The target was the DNA-protecting protein DprA from the Patescibacteria group, possibly a single domain of it: MDLPKKKWSEDLKLIKPSVERVLYKGNIDLLLDDAPKLAVVGSRRMSDYGKSVIDKWMPTFIQKGITIVSGFMYGVDQTAHKVCLENGGRTIAVLGWGIDRKVAADDEKLYQKILEVNSLIVSEYEGELEGSVWTFPQRNRIVAGIADAVLVIEAAEKSGSLITARLAKMFGKPLVAVPGLVTNKGAEGTNNLLKTGKAVMVTSAEEVLAEMGLGSGQMKMKF

The starting design was a 63-residue minibinder: SPKKRKDYPPEEVELMEKFYPEWKELAESLKRIQSEDEGEMKFINAVIAQIEDTLEKVKQMLQ

Co-folded model of the target and the binder:
């Protein structure tokens, strides 16, 4: 399906570089409703610590009605999708390849589960376009742009998820990050975000909610 | 041998030709950012390097 531009949210229209089209499978209302959206991003080689954070915090996010947005990559992205669904939540997967392209065999179960529970898969690309070095940064701008906040679980210094983090800042989206061990190279990028003040350090799900404006009053704050 | 312009469908070439100038402009805008925070400059420079590495690869694909 192709979402007509007249139905696009303001956030989607403001993404830079501009989005050409939104193609989808599943429940497009997840993109268009006013439920809070949290992008969960990070390393393709997630540590046990990264997984434990997602496992521990996800129930709180789902209880608050948060839709989980991510890029369907191995590691943090797919873990966020999986754990969201295990907690009865809804998720949006933004692909870096054509909407009709078959996923890898190992990823097919998660892909079908997203559709079975009436969640959402989106792509900017028609047909079976193969993922490439240029399509994944393009995908990341959509992840950042449709979210109300971006949570970085774990990222190395040169992780592509740091592009997502930079774009979140450019779009005026709250950026939060989990502190990592100084001995873990997979957390150097995350820790650098915290050192710069570009990301707010979070050590609980409740601190993420507070940065989204959900900690009290139940009002979504926009800046 | 790596694929070149003639090996891609025309629609894919058009997408790459749109990608390149838009993301080059993004990288140039990031280069203008000034900060006294060494950690922030490391972060920004790492992002620029990733974008420029991608741009070089796309340039090769479009040859």
């Amino acid at each position: 399906m192709d979402l007509p531009k007249k139905k696009w949210s303001e956030d989607l229209k403001l993404i830079k570089p501009s989005v050409e089209r939104v193609l989808y499978k599943g429940n497009i209302d997840l993109l268009l409703d006013d439920a809070p959206k949290l992008a969960v991003v990070g390393s393709r080689r997630m540590s046990d610590y990264g997984k434990s954070v997602i496992d521990k915090w996800m129930p709180t996010f789902i209880q608050k009605g948060i839709t989980i947005v991510s890029g369907f990559m191995y590691g943090v992205d797919q873990t966020a999708h999986k754990v969201c669904l295990e907690n009865g939540g809804r998720t949006i997967a933004v692909l870096g390849w054509g909407i009709d392209r078959k996923v890898a065999a190992d990823d097919e179960k998660l892909y079908q589960k997203i559709l079975e529970v009436n969640s959402l898969i989106v792509s900017e690309y028609e047909g079976e376009l193969e993922g490439s070095v240029w399509t994944f940064p393009q995908r990341n701008r959509i992840v950042a742009g449709i979210a109300d906040a971006v949570l970085v679980i774990e990222a190395a210094e040169k992780s592509g998820s740091l592009i997502t983090a930079r774009l979140a800042k450019m779009f005026g989206k709250p950026l939060v990050a989990v502190p990592g061990l100084v001995t873990n190279k997979g957390a150097e990028g995350t820790n650098n975000l915290l050192k710069t003040g570009k990301a707010v350090m979070v050590t609980s799900a409740e601190e993420v909610l507070a940065e989204m404006g959900l900690g009290s009053g139940q009002m979504k704050m926009k800046f | 041998s790596p694929k070149k312009r003639k090996d891609y469908p025309p629609e894919e070439v058009e997408l790459m030709e749109k990608f390149y100038p838009e993301w080059k402009e993004l990288a140039e805008s990031l280069k203008r950012i000034q900060s006294e925070d060494e950690g922030e400059m490391k972060f920004i420079n790492a992002v620029i390097a990733q974008i420029e590495d991608t741009l070089e690869k796309v340039k090769q694909m479009l040859q």

Let's look at the site. The binder laid two helices across the target's Trp134, Pro137, Ile163 and Arg166. Its first helix supplied Leu15, Met16, Phe19 and Trp23, and its second supplied Phe43, Val47, Gln50 and Thr54. Salt bridges joined binder Lys18 to target Glu20 and binder Glu40 to target Lys198.

All structures and binding effects here were computed, and none was tested experimentally. Every swap was in the binder, and each candidate was built from and compared with the best so far, the working design.

The first candidate, Leu15Thr/Glu22Trp/Glu40Leu, came out far behind in the prediction. Leu15 had rested on the target's Trp134, Glu22 on its Pro17, and Glu40 had paired with its Lys198. Leucine cannot form that salt bridge, but with no reliable binding pose, the loss could not be assigned to one swap.

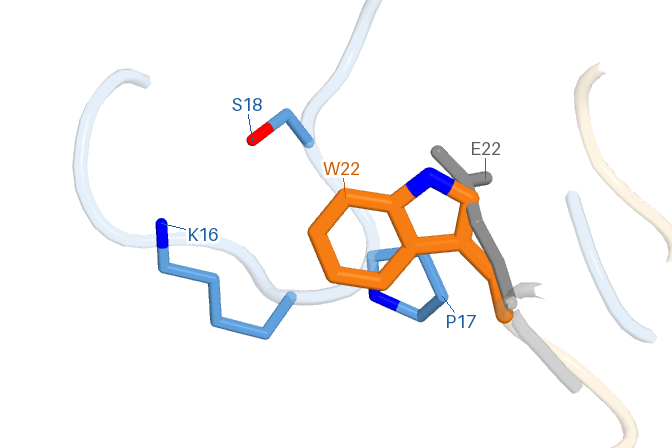
Glu22Trp, overlaid on the earlier pose near target Pro17, with the old side chain gray, the new one orange and target residues blue. The close-ups each come from a single predicted structure, whose polar contacts are dashed; the text goes by what most predictions agree on, which may be fewer bonds.

Asp37Leu/Glu40Ile/Met61Arg also ranked much lower, and the model could not place it with confidence. Asp37 and Met61 had only grazed the target, so suspicion fell on again removing the charge opposite target Lys198.

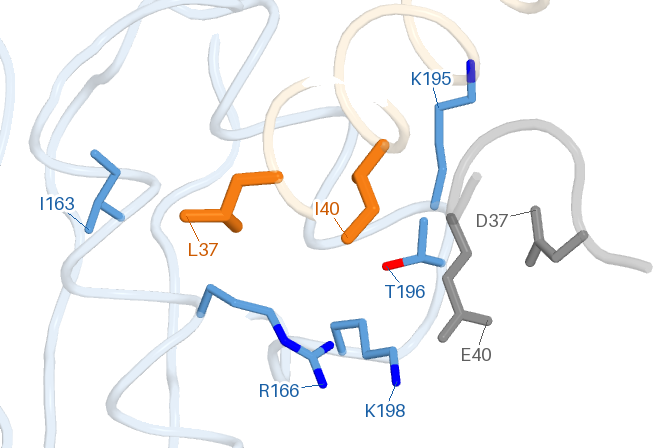
Glu40Ile and Asp37Leu, overlaid on the earlier pose near target Thr196 and Lys198.

Phe19Ile/Gln50Tyr was predicted to be severely damaging. Phe19 had lain against the target's Trp134 and Gln138, while Gln50 had hydrogen-bonded to the backbone of its Ser159. Losing one ring or accommodating another could have been costly, but no dependable pose emerged to show which.

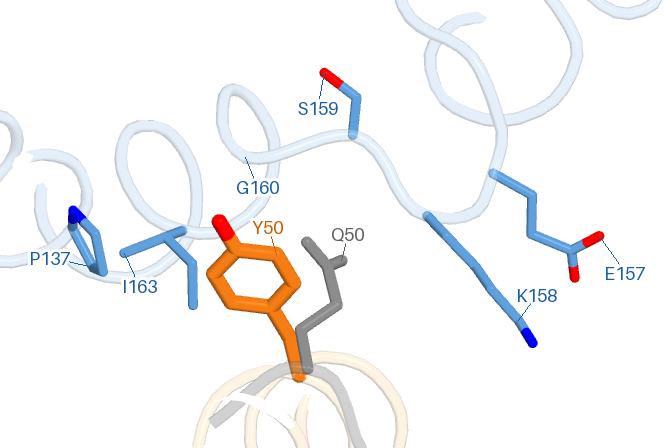
Gln50Tyr near target Lys158, Ser159 and Ile163.

With Glu22Gln/Thr54Ile, the modelled interaction got stronger. Gln22 kept the contact with target Pro17, now without a charge. Ile54 met the target's Trp134 and Pro137, where threonine had met Val133 and Trp134. Replacing a hydroxyl with hydrocarbon plausibly suited that nonpolar patch, although either swap could have helped. This became the working design.

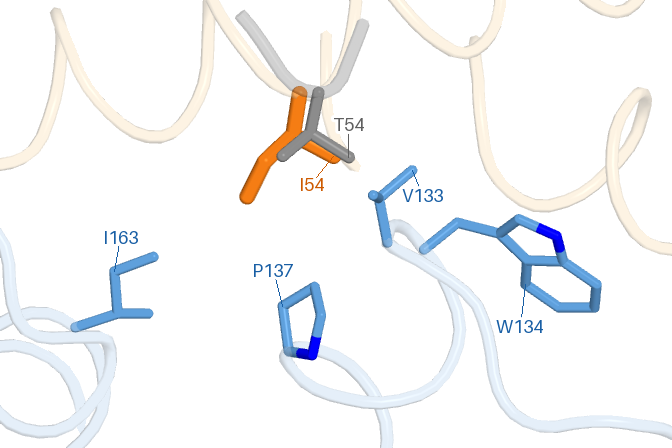
Thr54Ile among target Val133, Trp134 and Pro137.

Next, Glu12Val/Leu26Ile/Ile44Leu came out ahead in the prediction. Val12 gave target Leu129 a nonpolar partner in place of an acid. Position 26 shifted from the target's Met170 to its Pro17, and Leu44 settled against its Arg166, which isoleucine had only brushed. Binder Trp23 and Val47 also reached target Leu167 and Leu162, respectively. The benefit may have come from broader hydrophobic packing, and all three swaps were carried forward.

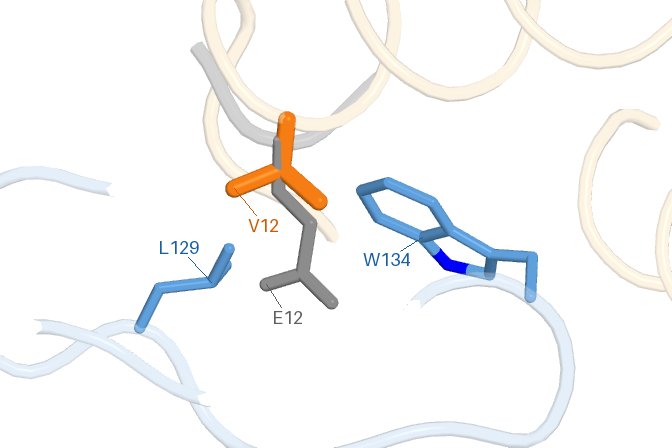
Glu12Val beside target Leu129 and Trp134.

The predicted effect of Met16Thr/Asp37Asn was strongly negative. Thr16 still touched target Trp134 and even added a hydrogen bond to it, while Asn37 made no lasting contact. Elsewhere, however, binder Leu15, Trp23 and Ile54 slipped off the target's Tyr125, Pro17 and Trp134, respectively. The new bond apparently did not make up for the disturbed packing.

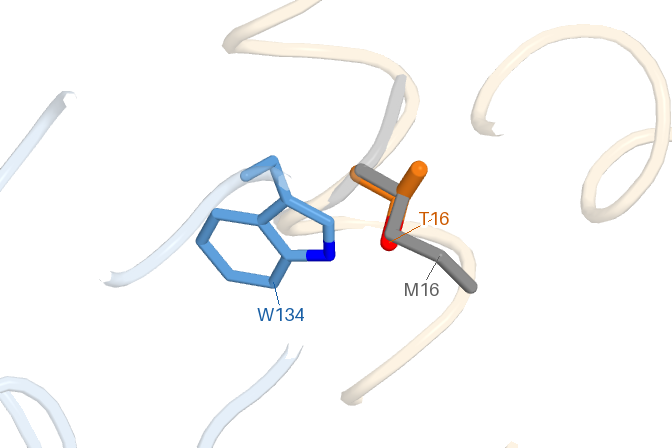
Met16Thr beside target Trp134.

Leu15Met/Lys18Tyr/Asp37Tyr ranked far lower and had no trustworthy pose. It removed the salt bridge to target Glu20, changed the side chain lying on the target's Tyr125 and Trp134, and put a bulky ring near its Thr196. Any of these might have contributed.

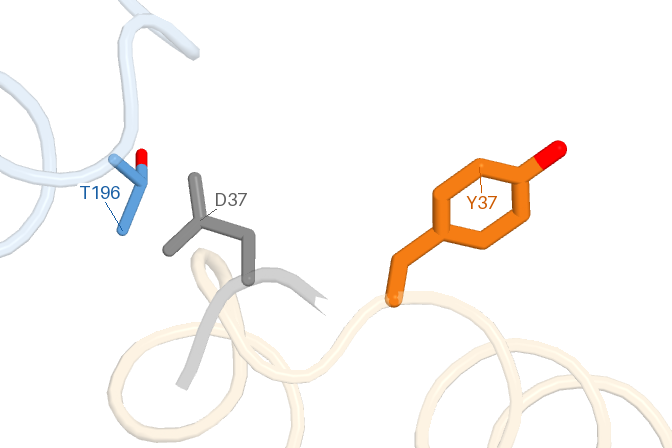
Asp37Tyr, overlaid on the earlier pose near target Thr196.

Ile26Leu/Ala27Leu/Gln34Asp was predicted to be tolerated, ranking about level. Restoring leucine moved position 26 from target Pro17 back to Met170, and positions 27 and 34 made no steady contact before or after. Gains and losses elsewhere seemed to balance, and the working design stayed as it was.

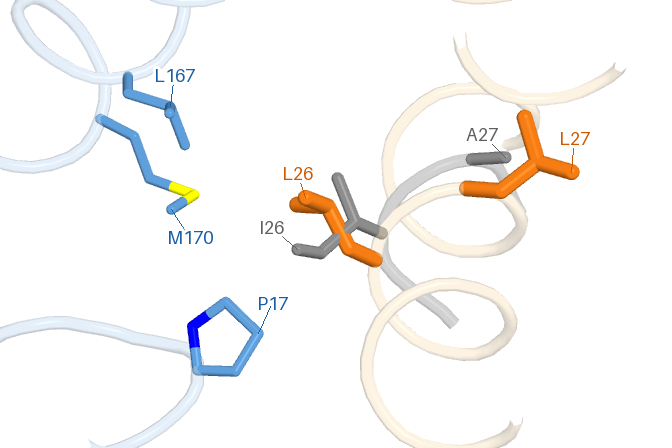
Ile26Leu and Ala27Leu near target Pro17, Leu167 and Met170.

For Leu15Ile/Glu40Asn/Ile54Gln, the modelled interaction got much weaker, and the placement became uncertain. Asparagine removed the charge facing target Lys198, while glutamine brought a polar amide to the target's Val133, Trp134 and Pro137. Both were plausible costs, as was reshaping position 15.

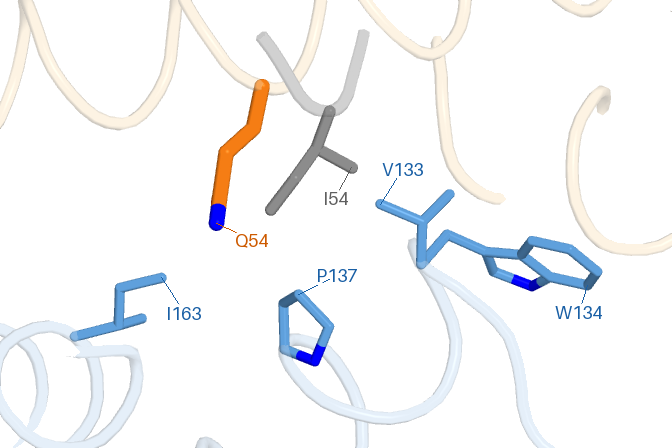
Ile54Gln among target Val133, Trp134 and Pro137.

Lys3His/Leu30Tyr/Gln50Tyr fell well behind in the prediction. His3 made no steady contact, and Tyr30 kept target Arg166 while adding Met170. Tyr50 touched the target's Gly160 and Ile163 but gave up Lys158 and the bond to Ser159. Binder Trp23 and Val47 lost their target leucines too, suggesting that the added rings disturbed the neighboring fit.

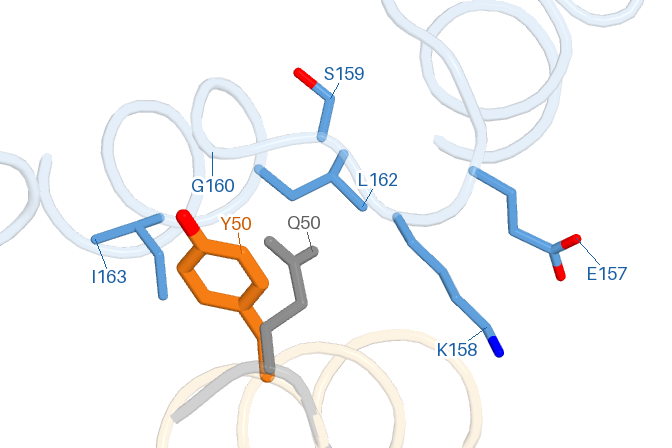
Gln50Tyr near target Ser159, Gly160 and Ile163.

Leu15Glu/Phe19Tyr/Lys57Met was predicted to be highly damaging, with no credible pose. It put an acid against the target's Tyr125 and Trp134, close to its Glu124, and added a hydroxyl to the ring lying on its Trp134, Pro137 and Gln138. Either could have been unfavorable, and the changed contact with target Val133 at position 57 could not be excluded.

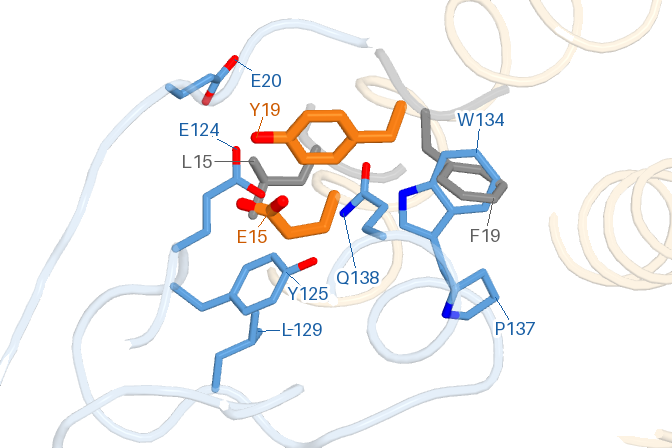
Phe19Tyr and Leu15Glu near target Glu124, Tyr125, Trp134 and Gln138.

Lys3Asn/Trp23Gln ranked much lower, and it too could not be placed reliably. Lys3 had hardly met the target, whereas Trp23 had spanned the target's Pro17, Pro137, Ile163 and Leu167 and hydrogen-bonded to its Gln138. Glutamine can donate a hydrogen bond but lacks that broad nonpolar face, making it the likelier cause.

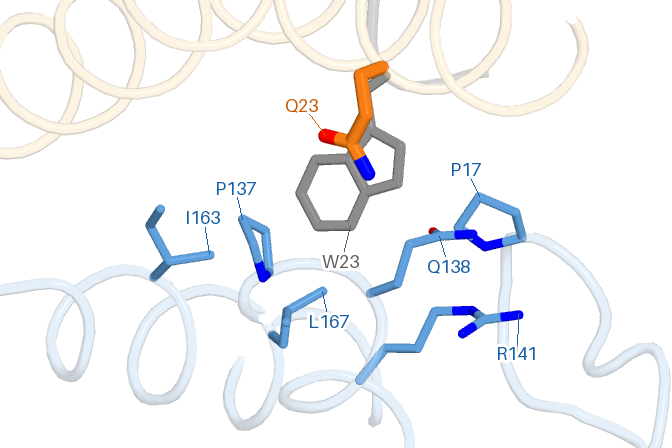
Trp23Gln among target Pro17, Pro137, Gln138, Ile163 and Leu167.

Leu15Gln/Phe19Leu/Gln22Asn had a large negative predicted effect and left the pose unresolved. It shortened the side chain on target Pro17 and altered two neighbors of target Trp134. Leucine kept position 19 hydrophobic, so perhaps the flat shape of phenylalanine mattered as well.

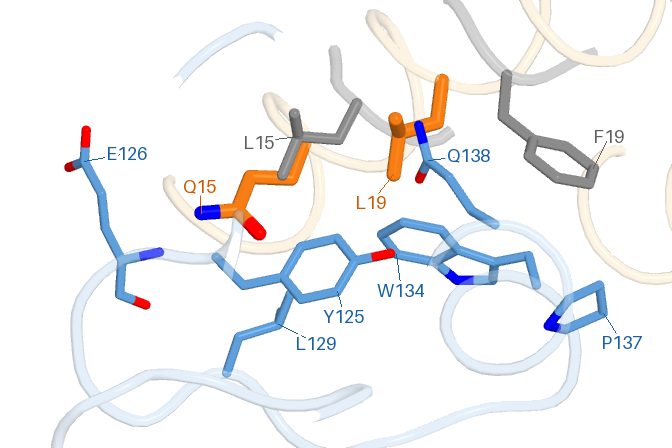
Phe19Leu and Leu15Gln near target Tyr125, Trp134 and Pro137.

Glu40Asp/Ile54Leu came out behind in the prediction, though not drastically. Asp40 retained the salt bridge to target Lys198, and Leu54 kept the target's Val133 and Pro137 but lost Trp134. Other contacts rearranged, with binder Phe43 leaving target Leu193. Since charge and hydrophobicity were preserved, length or branching probably made the difference.

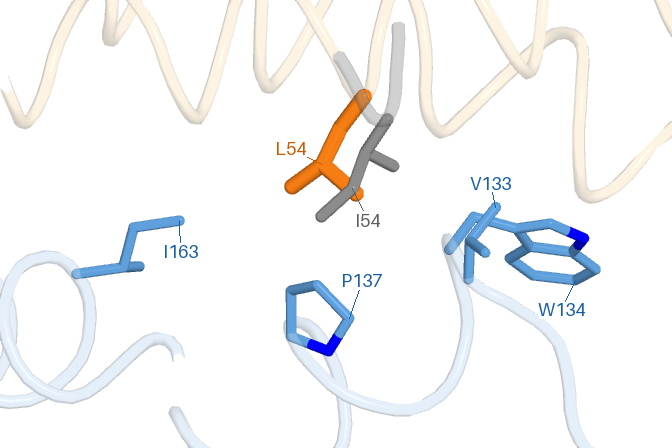
Ile54Leu among target Val133, Trp134 and Pro137.

With Gln22Trp/Ile54Asn, the modelled interaction weakened sharply, and no convincing pose remained. Tryptophan may have crowded target Pro17, and asparagine, like glutamine earlier, offered an amide to the nonpolar patch at target Val133 and Pro137.

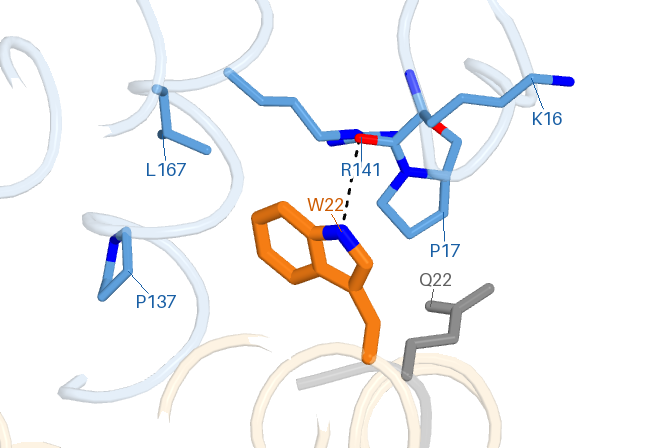
Gln22Trp near target Lys16 and Pro17.

Leu15Arg/Asp37Asn/Gln50Met was predicted to be advantageous. Arg15 kept the target's Tyr125 and Trp134, and its long, positively charged side chain may have suited those rings and the acids nearby. Asn37 now rested on target Thr196 and hydrogen-bonded to the backbone of Lys195, which it had not done alongside Thr16. Met50 gave up glutamine's hydrogen bond but lay along the target's Lys158, Ser159 and Ile163. Binder Ile54 lost target Trp134, so that contact was evidently dispensable. No swap could be credited alone, and all three entered the working design.

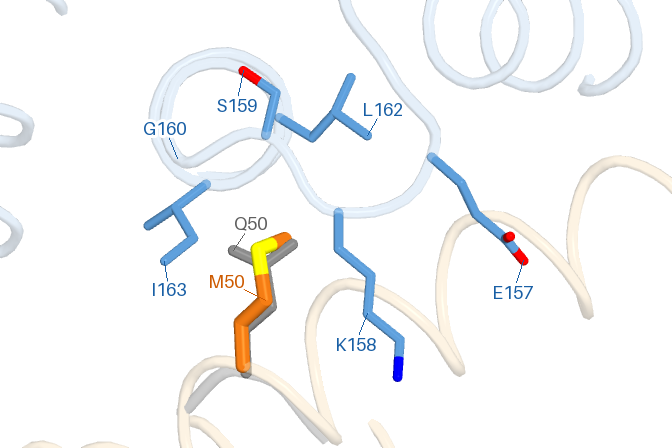
Gln50Met beside target Lys158, Ser159 and Ile163.

Lys3Ile/Lys18Phe/Phe19Trp ranked far lower, without a dependable pose. Lys3 had no steady partner, so the likelier costs were losing the salt bridge to target Glu20 and fitting a larger ring against target Trp134 and Pro137.

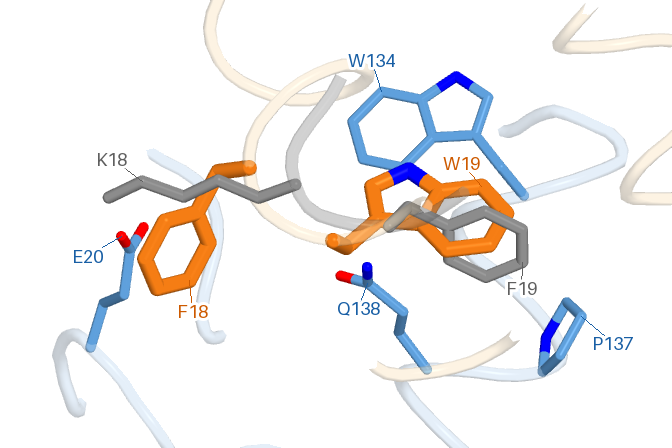
Phe19Trp and Lys18Phe near target Glu20, Trp134 and Pro137.

The predicted effect of Arg15Glu/Met16Gln/Glu40Ser was strongly negative, and the model found no secure placement. The swaps reversed the charge near target Glu124, made a partner of target Trp134 more polar, and removed the acid facing target Lys198. Their separate costs remained unknown.

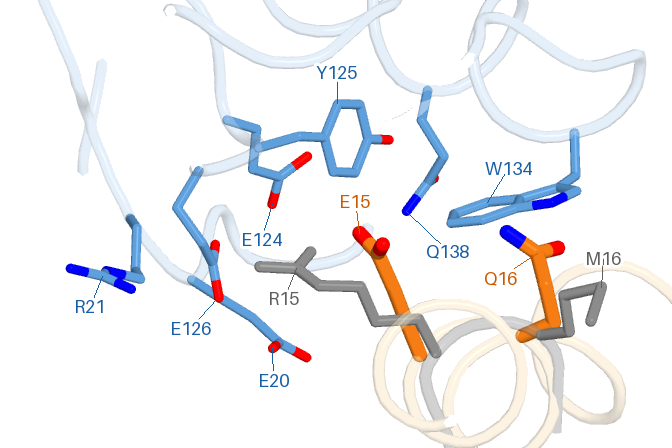
Arg15Glu and Met16Gln, overlaid on the earlier pose near target Glu124, Tyr125 and Trp134.

The best design overall therefore carried Glu12Val/Leu15Arg/Glu22Gln/Leu26Ile/Asp37Asn/Ile44Leu/Gln50Met/Thr54Ile. It ranked far above the start, with a confidently predicted interface.

Its sequence was: SPKKRKDYPPEVVERMEKFYPQWKEIAESLKRIQSENEGEMKFLNAVIAMIEDILEKVKQMLQ

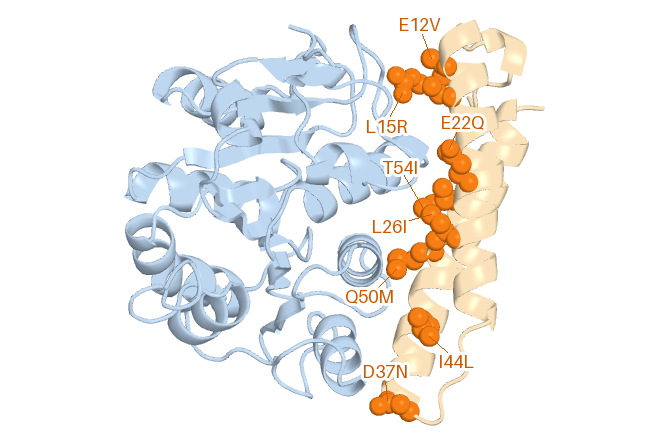
The final complex, with the target pale blue, the binder pale orange and side chains that differ from the start as orange spheres.

So what did this target want? Because the swaps came in groups, these preferences are inferences. The predictions favored a nonpolar core, with binder Met16 and Phe19 on target Trp134, Trp23 spanning the target's Pro137, Ile163 and Leu167, and Ile54 on its Val133 and Pro137. Flexible Met50 suited the surface at target Lys158 and Ile163. Binder Phe43 and Val47 covered target Leu162 and Arg166 but were never varied.

Around that core, the predictions favored binder Lys18 opposite target Glu20, Glu40 opposite target Lys198, and Arg15 against target Tyr125 and Trp134. The best design also had a small hydrophobe at binder position 12 and neutral amides at 22 and 37. The predictions argued against removing either salt bridge, replacing Phe19 or Trp23, putting polar side chains at 16 or 54, placing an acid at 15, or adding bulky rings at 22 or 50.